# Nanobody substitutions at a helical site on a sigma factor domain protein

A valine projecting from a target helix lay at the heart of this site, flanked by aromatic side chains of a nanobody. The target was an RNA polymerase sigma factor 70 region 4 type 2 domain-containing protein from Micrococcales. All structures and binding effects described here were predicted by computer, not observed in experiments.

Target sequence: MSAMTAAAHEPSLRLSYARARLAEIDRMRQVYLASLDGLPQRDIAAAVHLSQASVHRMIVRARALGMEHESVEEVVLQRFVGQISTAQMLVRLASIESWVPRVIDPVDGVLPGDSRADLDELCEDGLISEDEVDQVLDARE

Starting nanobody: QLQLVESGGGLVQAGGSMRLSCAASRNIDYFLVGWHRQAPGKQRELVAKIFARRTNYADSVKGRFTISRDNTKNTVYLQMNSLKVEDTAVYYCAATDFDNGKYYWGQGTQVTVSS

Computed backbone of the complex, before any changes:
């Protein structure tokens, strides 16, 4: 396969990744919200076609990430797939009250959301541009 | 298409205060809006900007100038206190639309600070 053939496919592959990732985030949030509303984990597991153990881990992770609120990743991906405009993305990212530094738990490796590292990774992946990152950082100081 | 109209400029004595207004022809909630100034013989410089709920100021005006927004009036203000003769300039309102990359400028309003 030539380099030109791979370059022609890269936009479609990136968009497919972004759509799949947003769907994964949405599933995790919906599982979490259902658990907060009191649905038993076995009933959630049946509805989403996962084991109860998988649902439990998903709820624990969603709670740790604070998924009752939008994340930096989610907002960037929403713009990338066209759900919100560039201006809407920039305003939402600038409006986050404070960004939590990414902390790696020595035992569990849990990372909090809304960190500068998340934004840098999204930029490295081509989902937000360096100029757009600069605009967000300039707005936040 | 966006139109910006500045008002509130004039003559003021050093140490005085003045408020500039920038009225937009439509909603600018998602725009970066800034005040710039150009003194005679100098380049136009950014004085203050507001985006979302965040503000930023040039060092020369920090603590003296305040930018604010009234979203119900599509208007951005620049409150200028403790004015100095070196603040004398034409003040321009500018807005950036990140969805199309366009910049919009007002026609400017003169601020003259006398000693």
């Amino acid at each position: 396969m030539s380099a030109m053939t791979a370059a022609a496919h890269e936009p479609s592959l990136r968009l497919s990744y972004a759509r799949a990732r947003l769907a994964e985030i949405d599933r995790m949030r919906q599982v979490y919200l259902a658990s907060l509303d009191g649905l038993p984990q076995r009933d959630i597991a049946a509805a989403v076609h996962l084991s109860q153990a998988s649902v439990h881990r998903m709820i624990v992770r969603a709670r740790a990430l604070g998924m009752e609120h939008e994340s930096v990743e989610e907002v960037v991906l929403q713009r990338f797939v066209g759900q919100i405009s560039t201006a809407q993305m920039l305003v939402r990212l600038a409006s986050i009250e404070s960004w939590v530094p990414r902390v790696i738990d020595p035992v569990d490796g849990v990372l909090p959301g809304d960190s500068r590292a998340d934004l840098d990774e999204l930029c490295e992946d081509g989902l937000i541009s360096e100029d757009e990152v600069d605009q967000v950082l300039d707005a936040r100081e | 298409q966006l139109q910006l109209v500045e008002s509130g400029g004039g003559l003021v004595q050093a140490g005085g205060s003045m408020r500039l207004s920038c009225a937009a022809s439509r909603n600018i909630d998602y725009f970066l809006v800034g005040w710039h100034r150009q003194a005679p013989g100098k380049q136009r410089e950014l004085v203050a900007k507001i985006f979302a709920r965040r503000t930023n100021y040039a060092d020369s005006v920090k603590g003296r100038f305040t930018i604010s927004r009234d979203n119900t009036k599509n208007t951005v203000y620049l409150q200028m206190n403790s004015l100095k003769v070196e603040d004398t300039a034409v003040y321009y309102c500018a807005a950036t639309d990140f969805d199309n990359g366009k910049y919009y400028w007002g026609q400017g309003t003169q601020v003259t600070v006398s000693s």

Numbering ran sequentially along each chain, without an antibody scheme. In the starting design, the binder's Tyr30 and Phe51 met that valine, Val91, while its Phe98 rested against the target's Ala87, Leu90 and Gln135. Every substitution fell in the nanobody's recognition loops, CDR1 to CDR3.

## Arginine 54 to tyrosine

Changing arginine 54 to tyrosine in CDR2 lowered predicted affinity relative to the start. Arginine had hydrogen-bonded to the target backbone at Ala94 and Ile96 and lain against Ala139 and the like-charged Arg140. Tyrosine could not be placed reliably, but its single hydroxyl was probably a poor replacement for arginine's several donors.

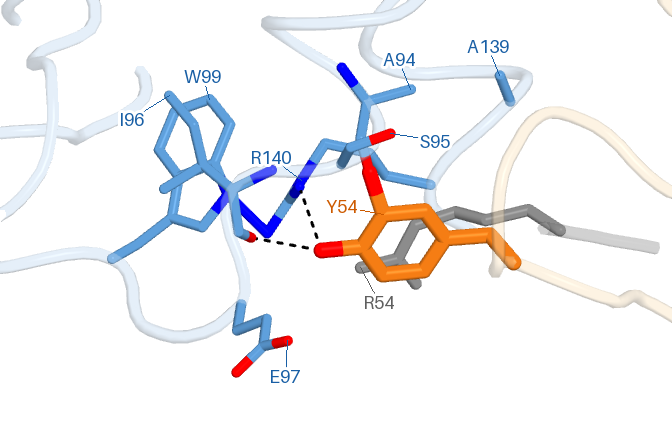
Arginine 54 (gray) to tyrosine (orange), with target residues including Ala94, Ile96 and Arg140 in blue. In every panel, a dashed line is a polar contact in that particular model; the text goes by what most predictions agree on, which may be fewer bonds.

## Phenylalanine 51 to tyrosine

The candidate carrying phenylalanine 51 to tyrosine in CDR2 ranked worse than the start. The original ring covered a nonpolar target patch of Leu90, Val91, Ala94 and Ala139. The new pose was uncertain, though burying a hydroxyl there would plausibly be costly.

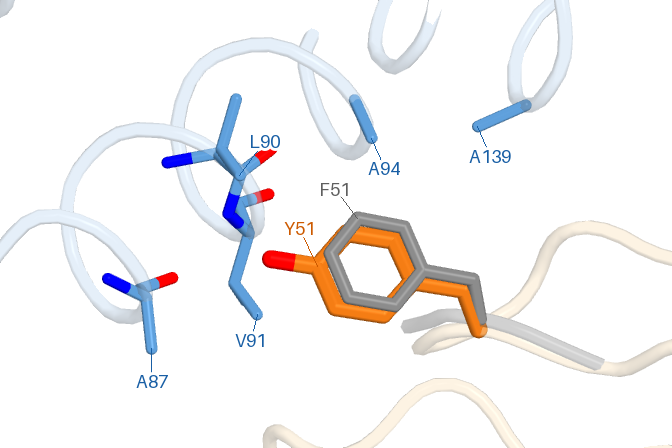
Phenylalanine 51 to tyrosine, overlaid on the earlier pose beside target Leu90, Val91 and Ala94.

## Arginine 53 to threonine

Computed binding went up with arginine 53 to threonine in CDR2, making this the best design so far. Arginine had hydrogen-bonded to the backbone of target Ser95, whereas threonine only grazed that residue. The binder's Asn56 also lost its hydrogen bond to target Glu141, so the contacts did not explain the gain.

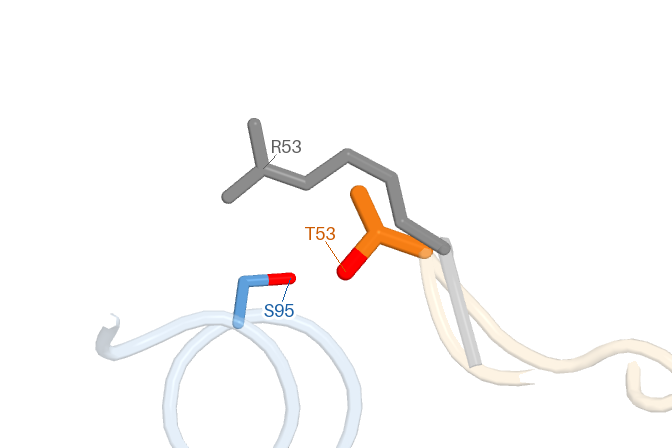
Arginine 53 to threonine beside target Ser95.

## Leucine 32 to histidine

Leucine 32 to histidine, in CDR1, was expected to reduce affinity greatly. Leucine had only brushed target Gln135, and histidine had no dependable placement. So slight a contact left the large penalty unexplained.

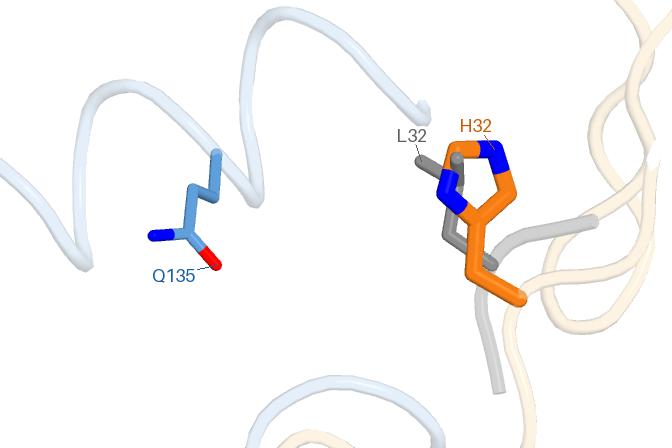
Leucine 32 to histidine near target Gln135.

## Phenylalanine 51 to tyrosine, asparagine 56 to arginine, aspartate 99 to tyrosine

A candidate combining phenylalanine 51 to tyrosine, asparagine 56 to arginine and aspartate 99 to tyrosine ranked far worse than the best design so far. In CDR2, Phe51 had covered the nonpolar patch and Asn56 had skimmed target Glu141. In CDR3, Asp99 had hydrogen-bonded to target Ser85 and the backbone of Thr86 and Ala87. The new arrangement was unresolved, and the loss could not be pinned on one substitution.

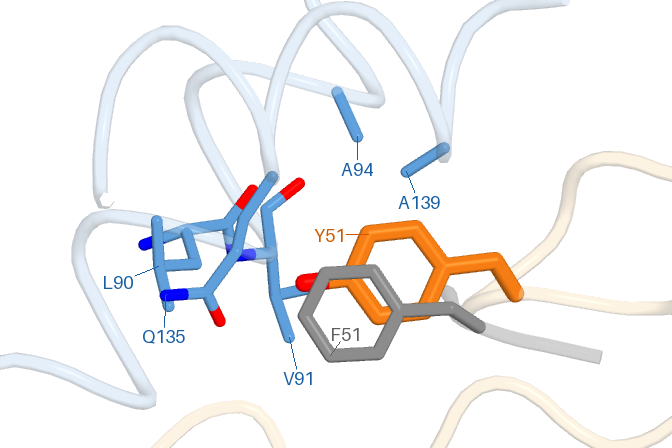
Phenylalanine 51 to tyrosine with target Leu90, Val91 and Ala94.

## Lysine 49 to arginine

With lysine 49 to arginine in CDR2, predicted affinity was much lower. Lysine had formed a salt bridge with target Asp138. Arginine kept the charge but found no convincing pose, suggesting that its broader tip fitted the space poorly.

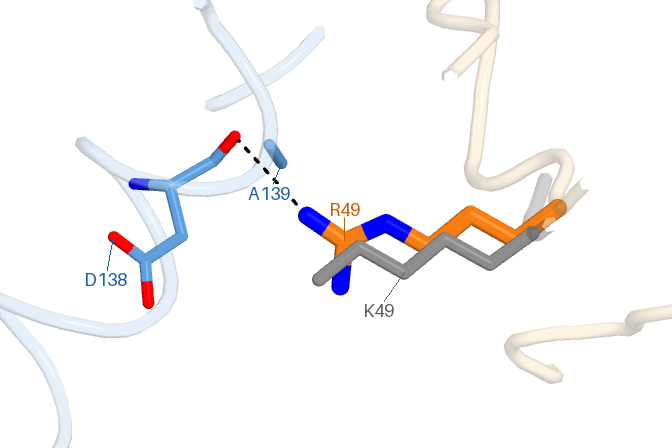
Lysine 49 to arginine beside target Asp138 and Ala139.

## Aspartate 99 to threonine

Computed binding fell steeply for aspartate 99 to threonine. The aspartate's target partners, Ser85, Thr86 and Ala87, lay where a loop entered a helix, a place where exposed backbone NH groups typically welcome a carboxylate. Threonine, whose position remained uncertain, probably lacked the charge and reach to serve them.

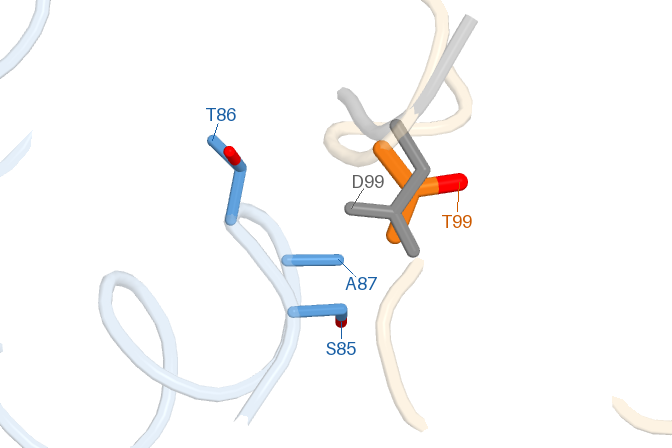
Aspartate 99 to threonine, overlaid on the earlier pose beside target Ser85, Thr86 and Ala87.

## Aspartate 99 to asparagine

Aspartate 99 to asparagine was also expected to hurt severely. No trustworthy pose showed whether the hydrogen bonds at the helix start survived. Because asparagine is similar in size but neutral, the result pointed to a need for the carboxylate itself.

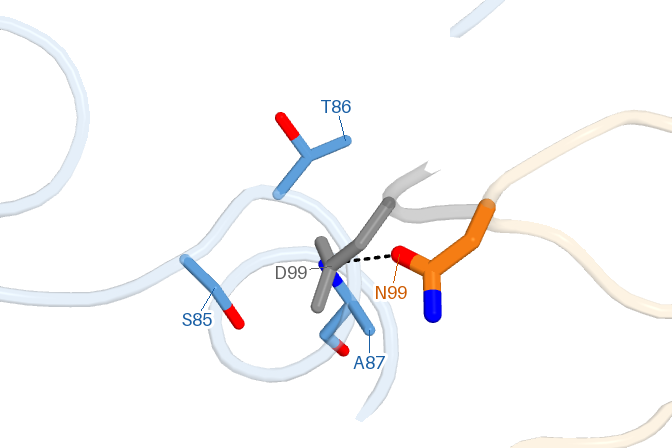
Aspartate 99 to asparagine with target Ser85, Thr86 and Ala87.

## Aspartate 99 to glycine

The candidate with aspartate 99 to glycine ranked far worse. Its binding geometry was unclear, but glycine had no side chain to replace aspartate's hydrogen bonds or its contact with target Ala87. It may also have loosened CDR3.

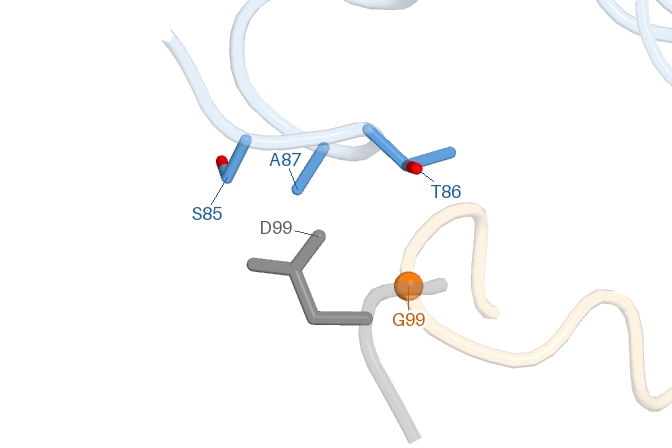
Aspartate 99 to glycine near target Ser85, Thr86 and Ala87.

## Aspartate 99 to leucine

Changing aspartate 99 to leucine sharply lowered predicted affinity. Leucine branches like aspartate, but its side chain cannot accept hydrogen bonds from the target's helix start. Although it had no settled pose, the outcome again suggested that shape alone was insufficient.

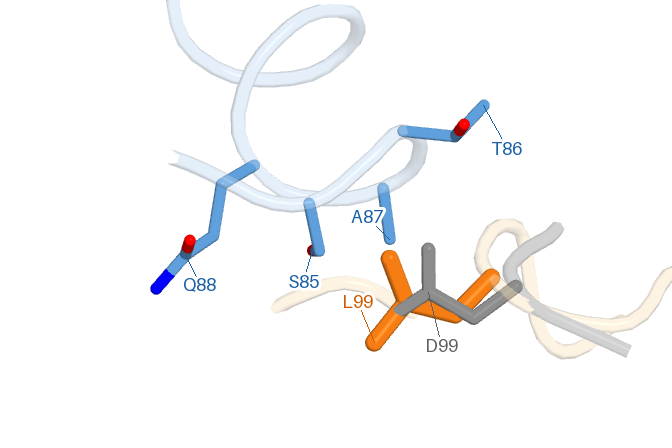
Aspartate 99 to leucine, overlaid on the earlier pose beside target Ser85 through Gln88.

## Phenylalanine 51 to glutamine

Phenylalanine 51 to glutamine sent computed binding far down. A polar amide replaced the ring that had rested on target Leu90, Val91 and Ala94. Its contacts could not be assigned, but, as with tyrosine, polarity seemed unwelcome on this patch.

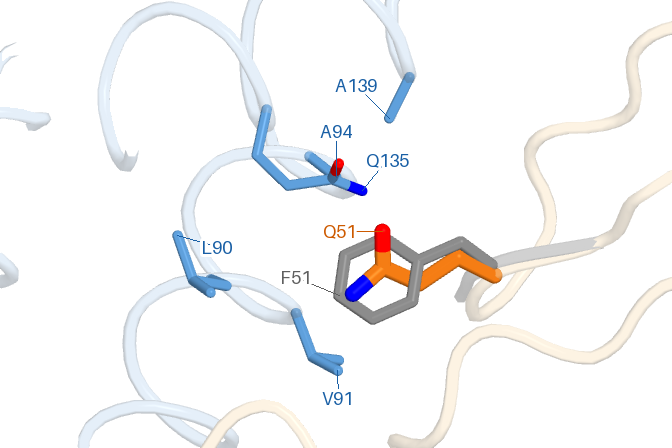
Phenylalanine 51 to glutamine, overlaid on the earlier pose beside target Leu90, Val91 and Ala94.

## Alanine 52 to glycine

Alanine 52 to glycine, in CDR2, was expected to enhance affinity, and it joined Thr53 in the best design so far. Alanine had pressed against target Val91, whereas glycine made only glancing contact with Val91 and Ser95.

The gains appeared in its neighbours. The binder's Thr53 now settled against target Ser95 and hydrogen-bonded to it through its own backbone, while Arg54 added a bond to the backbone of target Glu97. Removing the methyl group may have let the loop fit more closely.

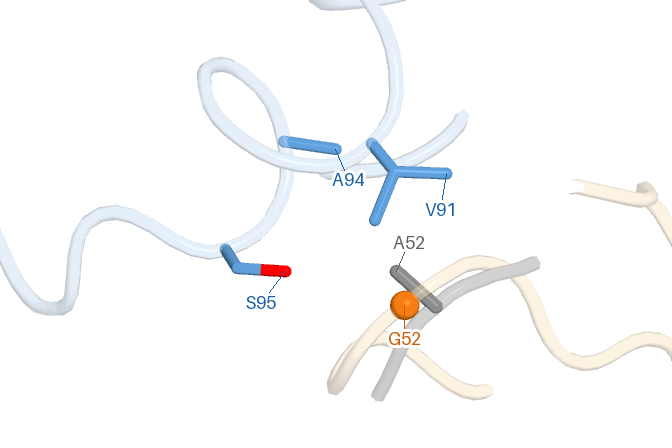
Alanine 52 to glycine with target Val91, Ala94 and Ser95.

## Phenylalanine 51 to methionine, arginine 54 to leucine, aspartate 99 to phenylalanine

Together, phenylalanine 51 to methionine, arginine 54 to leucine and aspartate 99 to phenylalanine ranked far worse than the design carrying Gly52 and Thr53. No reliable pose emerged. Methionine kept position 51 nonpolar, but the other substitutions removed side chains that had bonded to the target backbone. Those losses were a plausible cause, though their shares could not be separated.

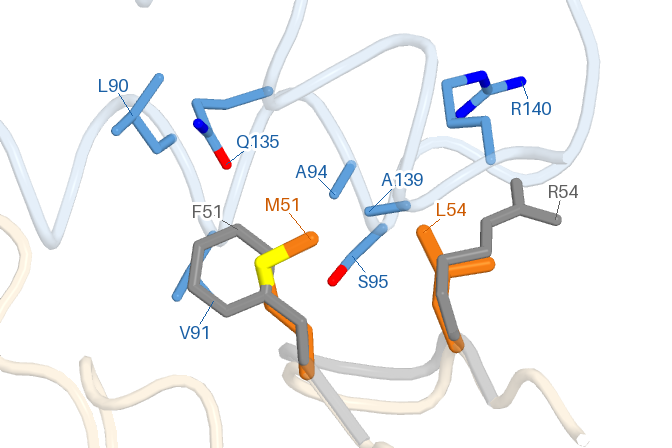
Arginine 54 to leucine and phenylalanine 51 to methionine, overlaid on the earlier pose near target Val91, Ala94, Ala139 and Arg140.

## Phenylalanine 51 to leucine

Predicted affinity was essentially unchanged by phenylalanine 51 to leucine, and the best design so far stood. Leucine lost the ring's contact with target Leu90 but kept Val91, Ala94 and Ala139, while the binder's Asn56 gained a hydrogen bond to the backbone of target Asp138. The patch apparently did not require an aromatic ring.

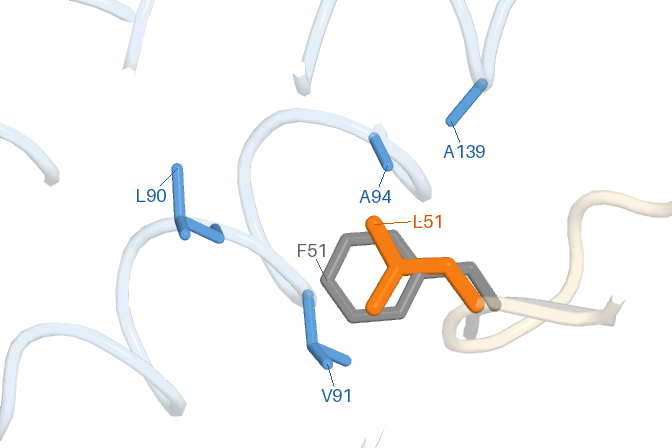
Phenylalanine 51 to leucine with target Leu90, Val91, Ala94 and Ala139.

## Aspartate 29 to glutamate, phenylalanine 51 to leucine, tyrosine 103 to aspartate

The candidate combining aspartate 29 to glutamate, phenylalanine 51 to leucine and tyrosine 103 to aspartate ranked better, and all three were kept. Position 29 in CDR1 only brushed target Val91 before and after, and position 103 in CDR3 had no persistent target contact in either form. Leu51 again covered target Val91, Ala94 and Ala139. Since leucine alone had been neutral, one or both of the other substitutions probably contributed, but the contacts did not show how.

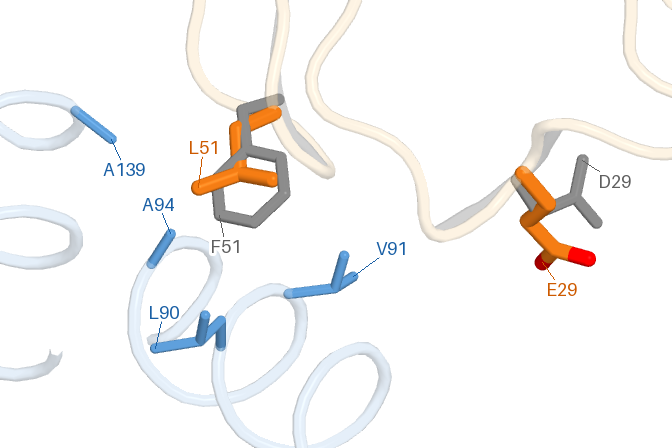
Phenylalanine 51 to leucine and aspartate 29 to glutamate with target Leu90, Val91, Ala94 and Ala139.

## The resulting design and the target's preferences

That candidate was the best overall, differing from the start by Glu29, Leu51, Gly52, Thr53 and Asp103. It ranked far better than the starting design, with moderate confidence in its modelled interface.

Final nanobody: QLQLVESGGGLVQAGGSMRLSCAASRNIEYFLVGWHRQAPGKQRELVAKILGTRTNYADSVKGRFTISRDNTKNTVYLQMNSLKVEDTAVYYCAATDFDNGKDYWGQGTQVTVSS

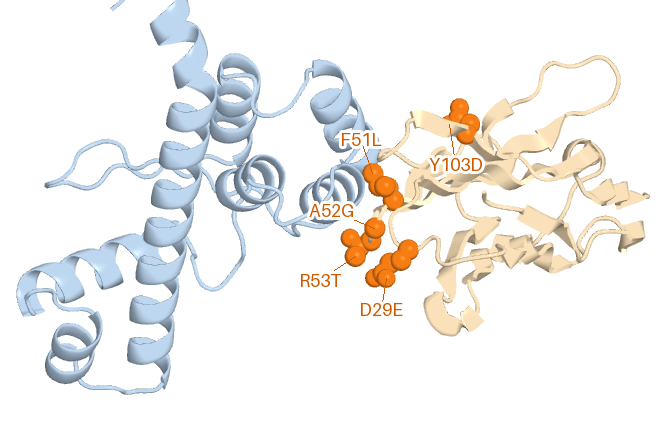
The final complex, with the target pale blue, the binder pale orange and side chains that differ from the start as orange spheres.

The predictions favored a nonpolar centre bordered by specific polar contacts. The binder's position 99 called for aspartate at the helix start beside target Ser85, position 49 for lysine opposite target Asp138, and position 54 for arginine along the target backbone at Ala94, Ile96 and Glu97. Leucine or phenylalanine suited position 51 over target Val91, with glycine and threonine preferred at 52 and 53. The binder's Tyr30 and Phe98 supplied further packing but were never varied.

The predictions argued against polar groups at 51, tyrosine at 54, histidine at 32 and neutral residues at 99. Even conservative exchanges, such as lysine 49 to arginine and aspartate 99 to asparagine, carried large computed penalties.